How does an antibody grip a surface where acidic and basic side chains lie close together, with only scattered hydrophobic ones between them? Any charge it covers needs a partner to replace the water it loses. That was the problem posed by this site on a cupin type-2 domain-containing protein from Caproiciproducens faecalis.

Target sequence: MEKIYKKMAQENWKDVVVNDRRVGVKIKNFEAEKANLRLQEIEYTGRDSKAHQHIHEQIVITIRGTMDMTIEDRVYHLEPGDFIAIPPDAMHYTRVTDPNGVNNLLIFIPKQDERY

Starting antibody Fv: VH: QVQLVESGGGVVQPGRSLRLSCAASGFDISKLSVHWVRQAPGKGLEWVAVMYGYDGDTDYVDSVKGRFTISRDNSKNTLYLQMNRLRAEDTAVYYCARGFTVSPSSENKGNPNYRNVWGQGTTVTVSS VL: DIQMTQSPSSLSASVGDRVTITCRASQGIYEFLGWYQQKPGKAPKRLIYAADNLESGVPSRFSGSGSGTEFTLTISSVQPEDFVTYYCLQIYSGPITFGGGTKVEIK

Folding the sequences together gives this model.
């Protein structure tokens, strides 16, 4: 079982790397008993992220900045304080619209390492 | 293959009702958005309504709010447009259509969820 | 709601001419714009998606450009089958909205 508390200000950011390249995303993770939590910062690039899907429900809470999220064929415009839940197996991708980037809290349920 | 087929058009008097159907095949209307678009004789295209996937949220052009209701039957993979209190200005060919949103990413190219598909249209004529 | 102002409403051209059609959005829509062609008695057909991406099977004489509020459809050398009506559509924000259309007529 993970700890029930983590002071995230003391954790180091980790760059997300795809095919040995940084992709302008950095994260901090917290593994709770039934869910993974992640703080995320995304740089402004003016481009869509790669579309993908996964079996986990993913909840996104925008903390700072703005972005667009496409789930299947609908675009959602996210602002600070907005919540969105990406259904299991739904295709989704994002575009940061704030030139200063965006910060999100992500919640994955069940934990990402559970698969069927 | 993705296909949409409209039916239910006809000639009706003002103030009456009509229900259009849009039968979908090759995709699941419970997960993807389907729109109604109309075109009055000799006029341009006008978006009318949408039902979004998942939650089934709906939206309508202002001129039909309170008169038209979009619904779906997921077991029949069919979308409906209930048109009440019809007016002469509702006279049009009505299309159902999907696949308006698409990412330019190469991984998304050719994904059937993003193919733009229109039905053949069904004609509604409102006249006395 | 986002208003799409399409111009011109009609134009005349000879086969081989370069044709340019413009849409202006009442607010920024990034690249969330499509171009559609409609032949008489037929459903519309998408030519261009995301402002400048050519739909599969559409001839290379069609091209799109623009972002934000100003968008252009260009036909580099108009052919006999191109003398039909064209529409832009914004899909950035609901309700999605069409431009008023441009009828391309033979001189």
């Amino acid at each position: 079982m993970e700890k029930i508390y983590k002071k995230m200000a003391q954790e180091n950011w980790k760059d997300v790397v795809v095919n040995d390249r940084r992709v302008g995303v950095k994260i901090k993770n917290f593994e709770a008993e039934k869910a993974n939590l992640r703080l995320q910062e995304i740089e402004y690039t003016g481009r869509d992220s790669k579309a993908h899907q996964h079996i986990h429900e993913q909840i996104v809470i925008t903390i700072r900045g703005t972005m667009d999220m496409t789930i299947e064929d609908r675009v959602y415009h996210l602002e600070p304080g907005d919540f969105i839940a990406i259904p299991p197996d739904a295709m989704h991708y994002t575009r940061v619209t704030d030139p200063n980037g965006v910060n999100n809290l992500l919640i994955f349920i069940p934990k990402q390492d559970e698969r069927y | 293959q993705v296909q949409l087929v409209e039916s239910g058009g006809g000639v009706v008097q003002p103030g009456r009702s009509l229900r259009l159907s849009c039968a979908a095949s090759g995709f699941d209307i419970s997960k993807l958005s389907v729109h109604w678009v109309r075109q009055a004789p000799g006029k341009g295209l006008e978006w009318v309504a949408v039902m979004y996937g998942y939650d089934g949220d709906t939206d309508y052009v202002d001129s039909v709010k309170g008169r038209f209701t979009i619904s779906r039957d997921n077991s029949k993979n069919t979308l409906y447009l209930q048109m009440n209190r019809l007016r002469a200005e509702d006279t049009a060919v009505y299309y159902c259509a999907r696949g308006f949103t698409v990412s330019p990413s190469s991984e998304n190219k050719g994904n059937p969820n993003y193919r733009n598909v229109w039905g053949q249209g069904t004609t509604v004529t409102v006249s006395s | 709601d986002i208003q799409m102002t399409q111009s011109p409403s009609s134009l005349s051209a000879s086969v081989g001419d370069r044709v340019t059609i413009t849409c202006r959005a009442s607010q920024g829509i990034y690249e969330f714009l499509g171009w559609y062609q409609q032949k008489p008695g037929k459903a519309p057909k998408r030519l261009i998606y995301a402002a400048d991406n050519l739909e599969s099977g559409v001839p290379s004489r069609f091209s799109g450009s623009g972002s934000g509020t100003e968008f252009t459809l260009t036909i580099s050398s108009v052919q006999p089958e191109d003398f039909v009506t064209y529409y832009c559509l914004q899909i950035y924000s609901g309700p999605i909205t069409f431009g008023g259309g441009t009828k391309v007529e033979i001189k």

Every structure and every verdict on binding here came from computation, and none from experiment. Residues marked HC or LC belong to the antibody's heavy or light chain, numbered sequentially along each; unmarked residues are the target's. Each candidate was built on the best design so far, the incumbent, and compared with it.

## Candidate 1

We begin with HC lysine 31 to asparagine and LC glutamate 31 to glutamine. The lysine grazed Glu72, and the glutamate formed a salt bridge with Arg95.

The pair was predicted to impair binding severely. No reliable pose emerged. Both mutations removed a charge that complemented the target, and either could have been responsible.

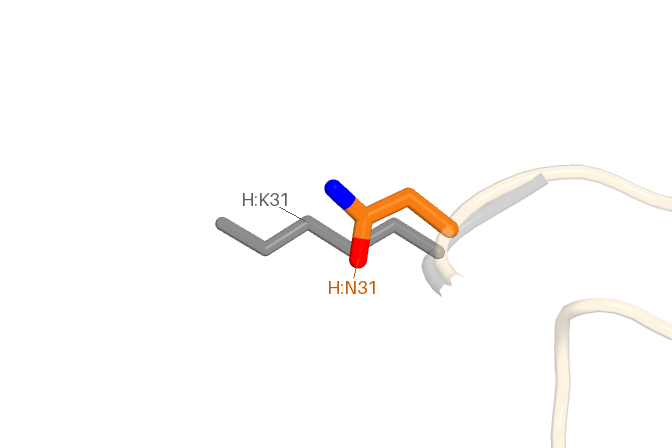
HC lysine 31 to asparagine on the incumbent's pose, with the old side chain gray, the new one orange, and target residues (blue in these views) too distant to appear. Only one of the repeated predictions is pictured each time, with dashes for its possible hydrogen bonds; some don't hold up in repeat predictions, and the text doesn't count them.

## Candidate 2

Next came HC serine 33 to histidine and HC asparagine 113 to histidine. The serine, in CDR-H1, hydrogen-bonded to Asp73 through backbone and side chain; the asparagine, in CDR-H3, bonded to Glu72.

Modelled binding was much weaker than the incumbent's. The antibody found no convincing placement, perhaps because rings were too bulky for these close polar contacts.

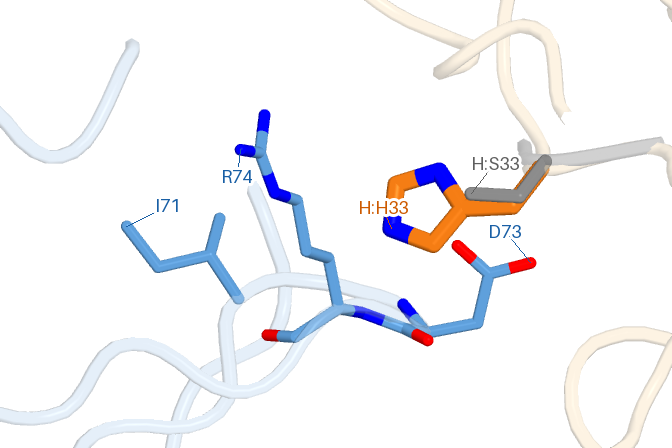
HC serine 33 to histidine on the incumbent's pose, near Ile71, Asp73 and Arg74.

## Candidate 3

In CDR-H2, the mutations were HC tyrosine 52 to serine and HC aspartate 57 to isoleucine. Both old residues engaged Arg74, by packing and by a salt bridge respectively.

This was predicted to make a far looser binder, and its pose was uncertain. Arg74 had presumably lost both its aromatic cover and its countercharge.

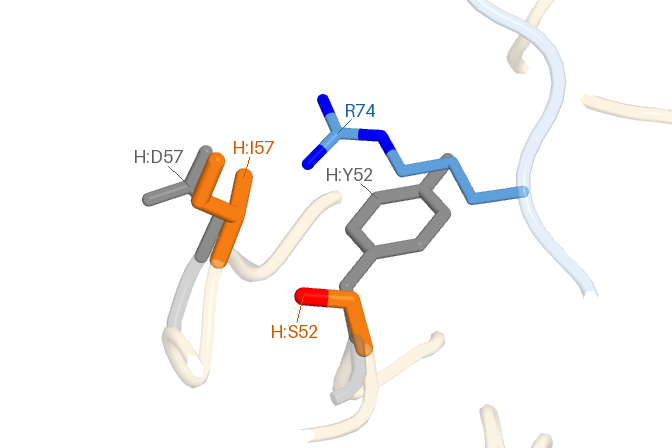
HC tyrosine 52 to serine and HC aspartate 57 to isoleucine on the incumbent's pose, beside Arg74.

## Candidate 4

This candidate combined HC serine 33 to threonine with HC threonine 101 to glutamine. Both old residues hydrogen-bonded to Asp73, the threonine to its backbone.

The variant was expected to bind more tightly, and it became the incumbent. HC Thr33 kept the serine's bonds, while HC Gln101 gave up its predecessor's bond but packed against Asp73 and Val75. Keeping a hydroxyl at one position while extending reach at the other may have helped.

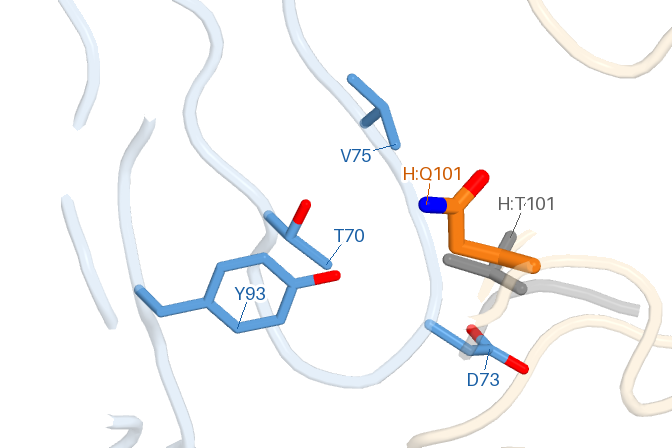
HC threonine 101 to glutamine, among Thr70, Asp73, Val75 and Tyr93.

## Candidate 5

Within CDR-H3 came HC glutamine 101 to tyrosine and HC proline 104 to tryptophan. The glutamine lay against Asp73 and Val75; the proline brushed Asp48 and Arg95.

Predicted binding trailed the incumbent's badly. With no trustworthy pose, we can only suspect that two large rings crowded or reshaped the loop.

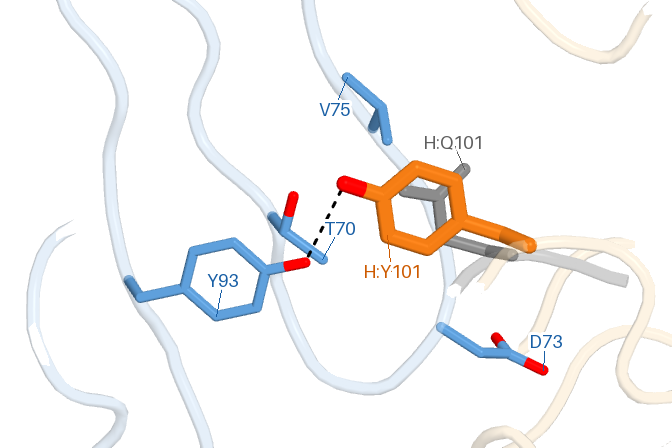
HC glutamine 101 to tyrosine, with Thr70, Asp73, Val75 and Tyr93.

## Candidate 6

Here we had HC valine 102 to glycine and LC phenylalanine 32 to tyrosine. The valine scarcely reached Tyr93, and the phenylalanine had no lasting contact.

These mutations were predicted to improve binding, and both were carried forward. LC Tyr32 hydrogen-bonded to Asp68 and packed on it and Val75, while HC Gln101 gained a bond to Thr70. The added hydroxyl offered a plausible explanation, although the glycine, still hardly touching Tyr93, may have relaxed the loop.

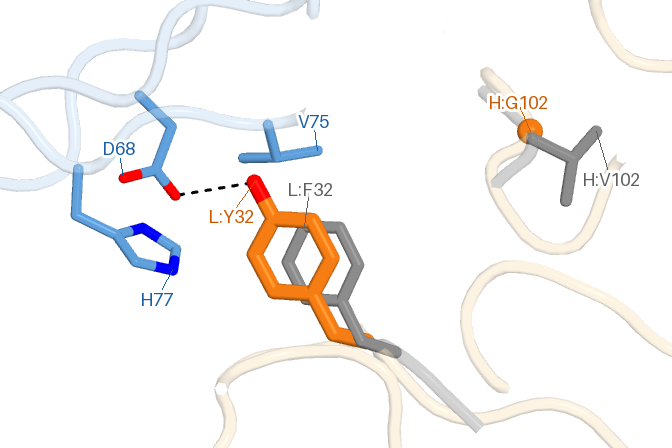
LC phenylalanine 32 to tyrosine and HC valine 102 to glycine, with Asp68, Val75 and His77.

## Candidate 7

HC glutamine 101 to phenylalanine accompanied LC tyrosine 32 to methionine. The glutamine bonded to Thr70 and Tyr93, the tyrosine to Asp68, and both touched Val75.

The variant showed weaker predicted binding than the incumbent. HC Phe101 packed broadly, from Thr70 to Val75, but LC Met32 made only glancing contacts. Extra hydrophobic contact apparently could not replace the lost side-chain hydrogen bonds.

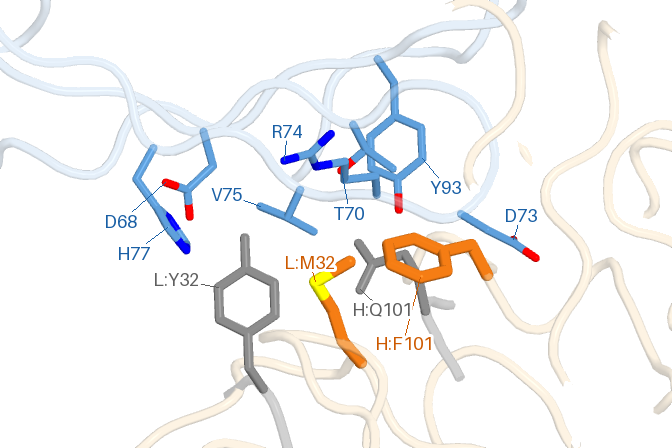
HC glutamine 101 to phenylalanine and LC tyrosine 32 to methionine, around Asp68, Thr70, Asp73, Val75 and Tyr93.

## Candidate 8

The next pair was HC leucine 32 to alanine and LC tyrosine 92 to phenylalanine. The leucine rested on Asp73; the tyrosine packed on His77 and bonded to it through the backbone.

As modelled, this made a looser binder. LC Phe92 preserved both contacts, whereas HC Ala32 lost touch and neighboring HC Thr33 lost its backbone bond to Asp73. That suggested the shortened side chain, without isolating it.

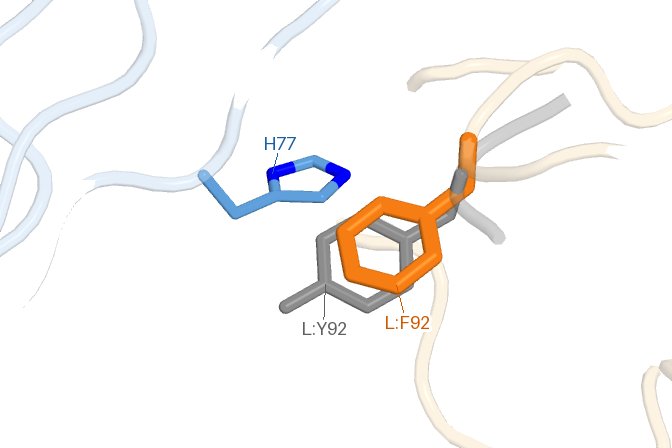
LC tyrosine 92 to phenylalanine, beside His77.

## Candidate 9

HC glutamate 107 to aspartate came with LC tyrosine 92 to aspartate. The old residues packed against Lys50 and His77, respectively.

This variant was expected to bind more weakly than the incumbent. HC Asp107 still touched Lys50, and LC Asp92 traded packing on His77 for another hydrogen bond. Shorter side chains may have covered the surface less well.

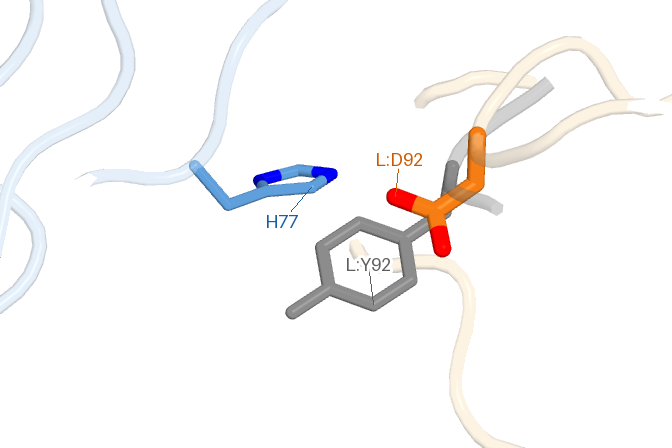
LC tyrosine 92 to aspartate, beside His77.

## Candidate 10

Now consider HC leucine 32 to lysine and HC serine 106 to aspartate. The leucine lay on Asp73, while the serine had no regular partner.

Computed binding surpassed the incumbent's, and this candidate took over. The pose shifted: HC Lys32 formed a salt bridge with Glu72, and HC Thr33 moved its hydrogen bonds from Asp73 to Glu72. Charge pairing seemed the likeliest benefit, though HC Asp106, still without a partner, could have acted indirectly.

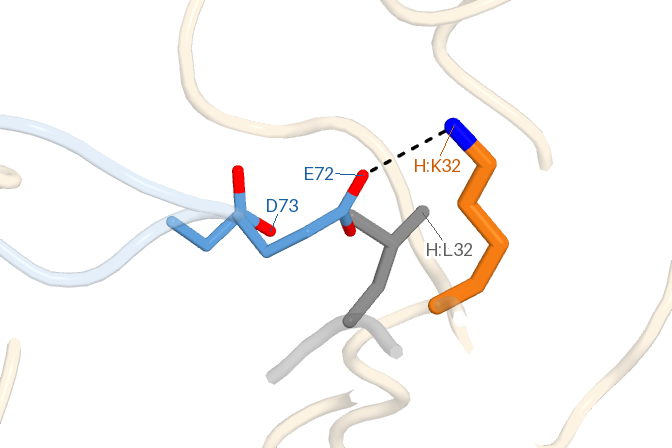
HC leucine 32 to lysine, near Glu72 and Asp73.

## Candidate 11

This candidate carried HC proline 104 to serine and HC asparagine 108 to phenylalanine. The proline now packed against Asp48, Ala51 and Tyr93, and the asparagine bonded to the Ala51 backbone.

The pair was predicted to impair binding. HC Phe108 reached Met91, but HC Ser104 made no stable contact. Losing proline's packing and rigidity may have outweighed the new contact.

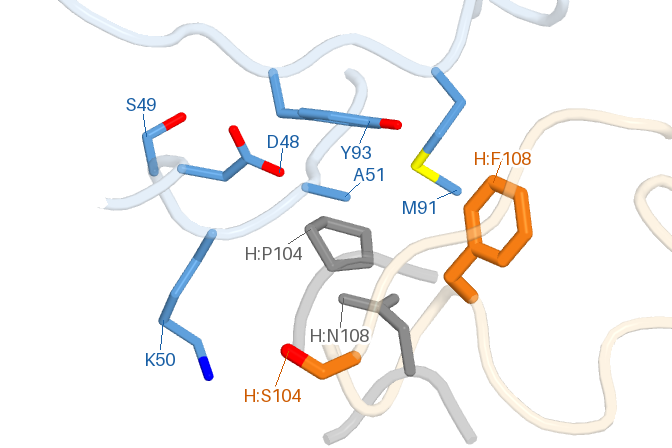
HC asparagine 108 to phenylalanine and HC proline 104 to serine, near Asp48, Ala51, Met91 and Tyr93.

## Candidate 12

HC proline 104 to serine returned, with HC serine 105 to asparagine. Beside the proline's three-way packing, the old serine only skimmed Lys50 and Ala51.

Predicted binding was far weaker than the incumbent's. Both new residues bonded to Asp48, and HC Asn105 also to Ser49, but HC Thr33 and HC Gly99 lost backbone bonds to Glu72 and Asp73. Local gains apparently came at the central strand's expense.

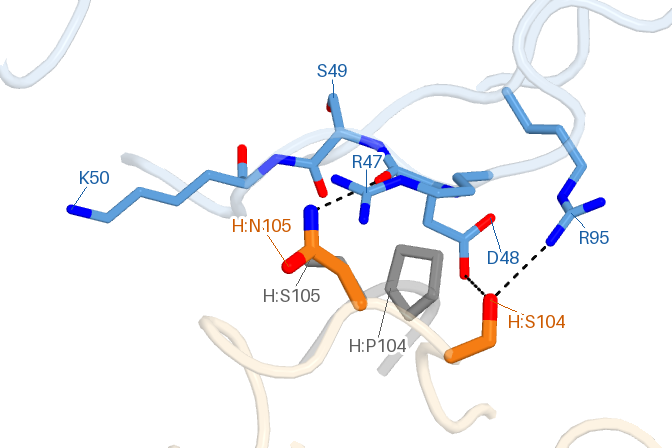
HC proline 104 to serine and HC serine 105 to asparagine near Asp48, Ser49 and Lys50, with the incumbent laid onto the new pose.

## Candidate 13

At the base of CDR-H3 came HC glycine 99 to tyrosine and HC asparagine 113 to tyrosine. The glycine's backbone bonded to Asp73, and the asparagine touched Met91.

The prediction was for a much looser binder. HC Tyr99 hardly met Asp73, and HC Tyr113 had no steady partner. There may have been too little room for rings.

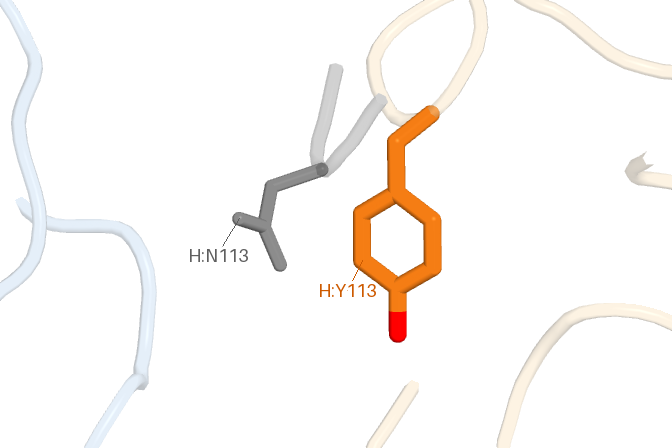
HC asparagine 113 to tyrosine, with the incumbent laid onto the new pose and no target residue near enough to draw.

## Candidate 14

HC serine 105 to asparagine was paired with HC asparagine 108 to phenylalanine. The serine lightly touched Lys50 and Ala51; the old asparagine held the Ala51 backbone.

One would expect this variant to bind more weakly than the incumbent. HC Asn105 bonded to the Ser49 and Ala51 backbones, and HC Phe108 packed on Ala51, Met91 and Tyr93. However, CDR-H1 lost contacts with Glu72, which possibly mattered more.

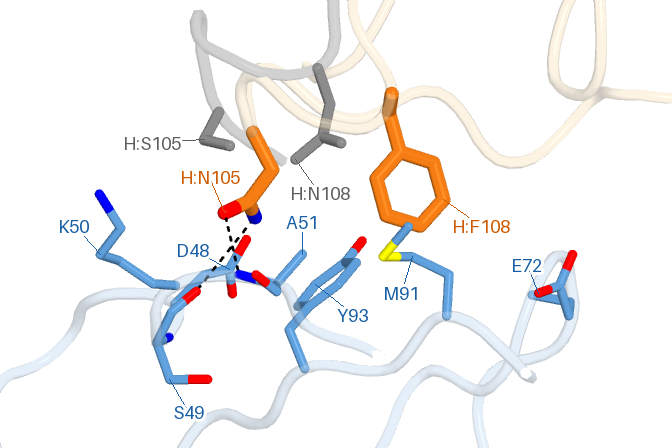
HC asparagine 108 to phenylalanine and HC serine 105 to asparagine near Ser49, Ala51, Met91 and Tyr93, with the incumbent laid onto the new pose.

## Candidate 15

HC threonine 33 to serine joined HC proline 104 to serine. The threonine bonded to Glu72, and the proline sat against Asp48, Ala51 and Tyr93.

Modelled binding trailed the incumbent's. The pose moved, with HC Ser33 bonding to Asp73 and HC Ser104 to Asp48. Those bonds seemingly did not repay the packing that both old residues had supplied.

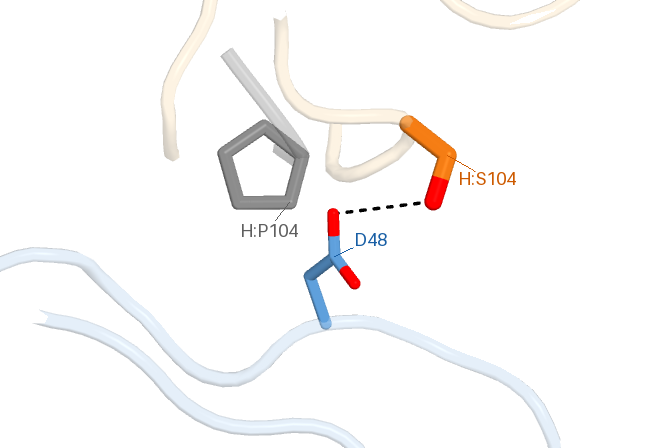
HC proline 104 to serine beside Asp48, with the incumbent laid onto the new pose.

## Candidate 16

HC asparagine 108 to phenylalanine appeared again, with LC serine 93 to glutamate. The asparagine bonded to Ala51, while the serine just reached His77.

Together they made little difference to predicted binding, so the incumbent stayed. HC Phe108 packed on Ala51, Met91 and Tyr93, and LC Glu93 bonded to His77, but hydrogen bonds to Ala51, Glu72 and Tyr93 were lost or rearranged. Gains and losses may have cancelled.

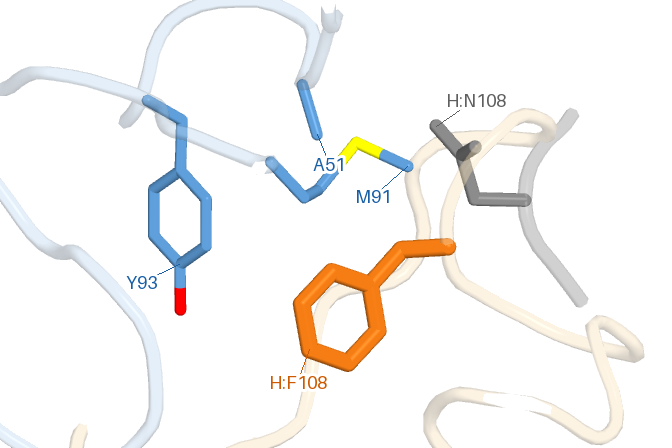
HC asparagine 108 to phenylalanine, against Ala51, Met91 and Tyr93.

## Candidate 17

The mutations here were HC proline 104 to leucine and LC glutamate 31 to leucine. The proline packed on Asp48, Ala51 and Tyr93; the glutamate paired with Arg95.

The variant showed far weaker computed binding than the incumbent. In a shifted pose, HC Leu104 lay against Arg95 and LC Leu31 barely reached it. Replacing the arginine's countercharge with hydrocarbon was a plausible cost, alongside losing the proline.

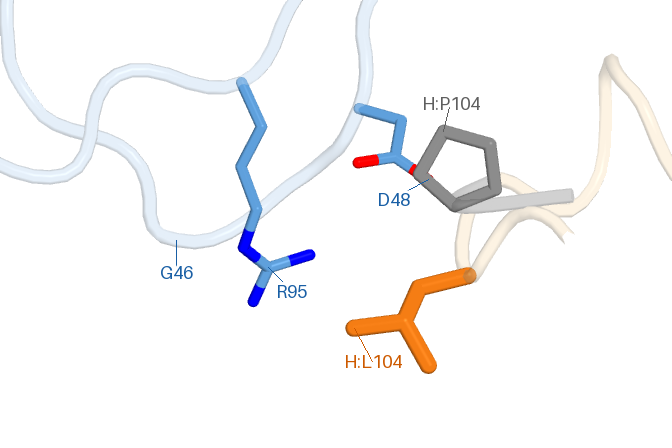
HC proline 104 to leucine near Gly46, Asp48 and Arg95, with the incumbent laid onto the new pose.

## What the target asked for

The best design was candidate 10, carrying HC Lys32, HC Thr33, HC Gln101, HC Gly102, HC Asp106 and LC Tyr32. It was predicted to bind far better than the start, with moderate confidence in its interface.

Final sequence: VH: QVQLVESGGGVVQPGRSLRLSCAASGFDISKKTVHWVRQAPGKGLEWVAVMYGYDGDTDYVDSVKGRFTISRDNSKNTLYLQMNRLRAEDTAVYYCARGFQGSPSDENKGNPNYRNVWGQGTTVTVSS VL: DIQMTQSPSSLSASVGDRVTITCRASQGIYEYLGWYQQKPGKAPKRLIYAADNLESGVPSRFSGSGSGTEFTLTISSVQPEDFVTYYCLQIYSGPITFGGGTKVEIK

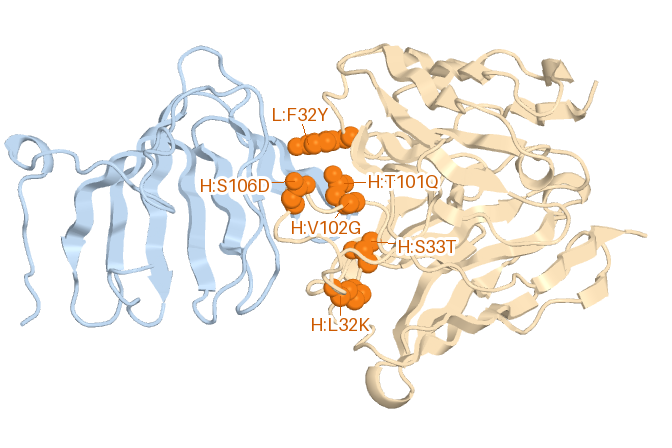
The final complex, with the target pale blue, the antibody pale orange and the mutated side chains as orange spheres.

Because mutations came in pairs, each position's role remained an inference. The predictions favored matched charges: HC Lys32 with Glu72, HC Asp57 with Arg74, HC Glu107 with Lys50, and LC Glu31 with Arg95. Along the strand carrying Glu72 and Asp73, they favored compact HC Thr33 and HC Gly99, plus flexible, polar HC Gln101. Tyrosines suited places where a ring could lie against the surface: HC Tyr52 on Arg74, LC Tyr92 on His77, and LC Tyr32 on Val75, with its hydrogen bonds finally going to Asp48 and Arg95.

The predictions argued against replacing HC Pro104, removing either arginine's acidic partner, or putting rings at HC positions 33, 99, 101 and 113. Above all, they favored preserving the hold on Glu72 and Asp73 over collecting new contacts around it.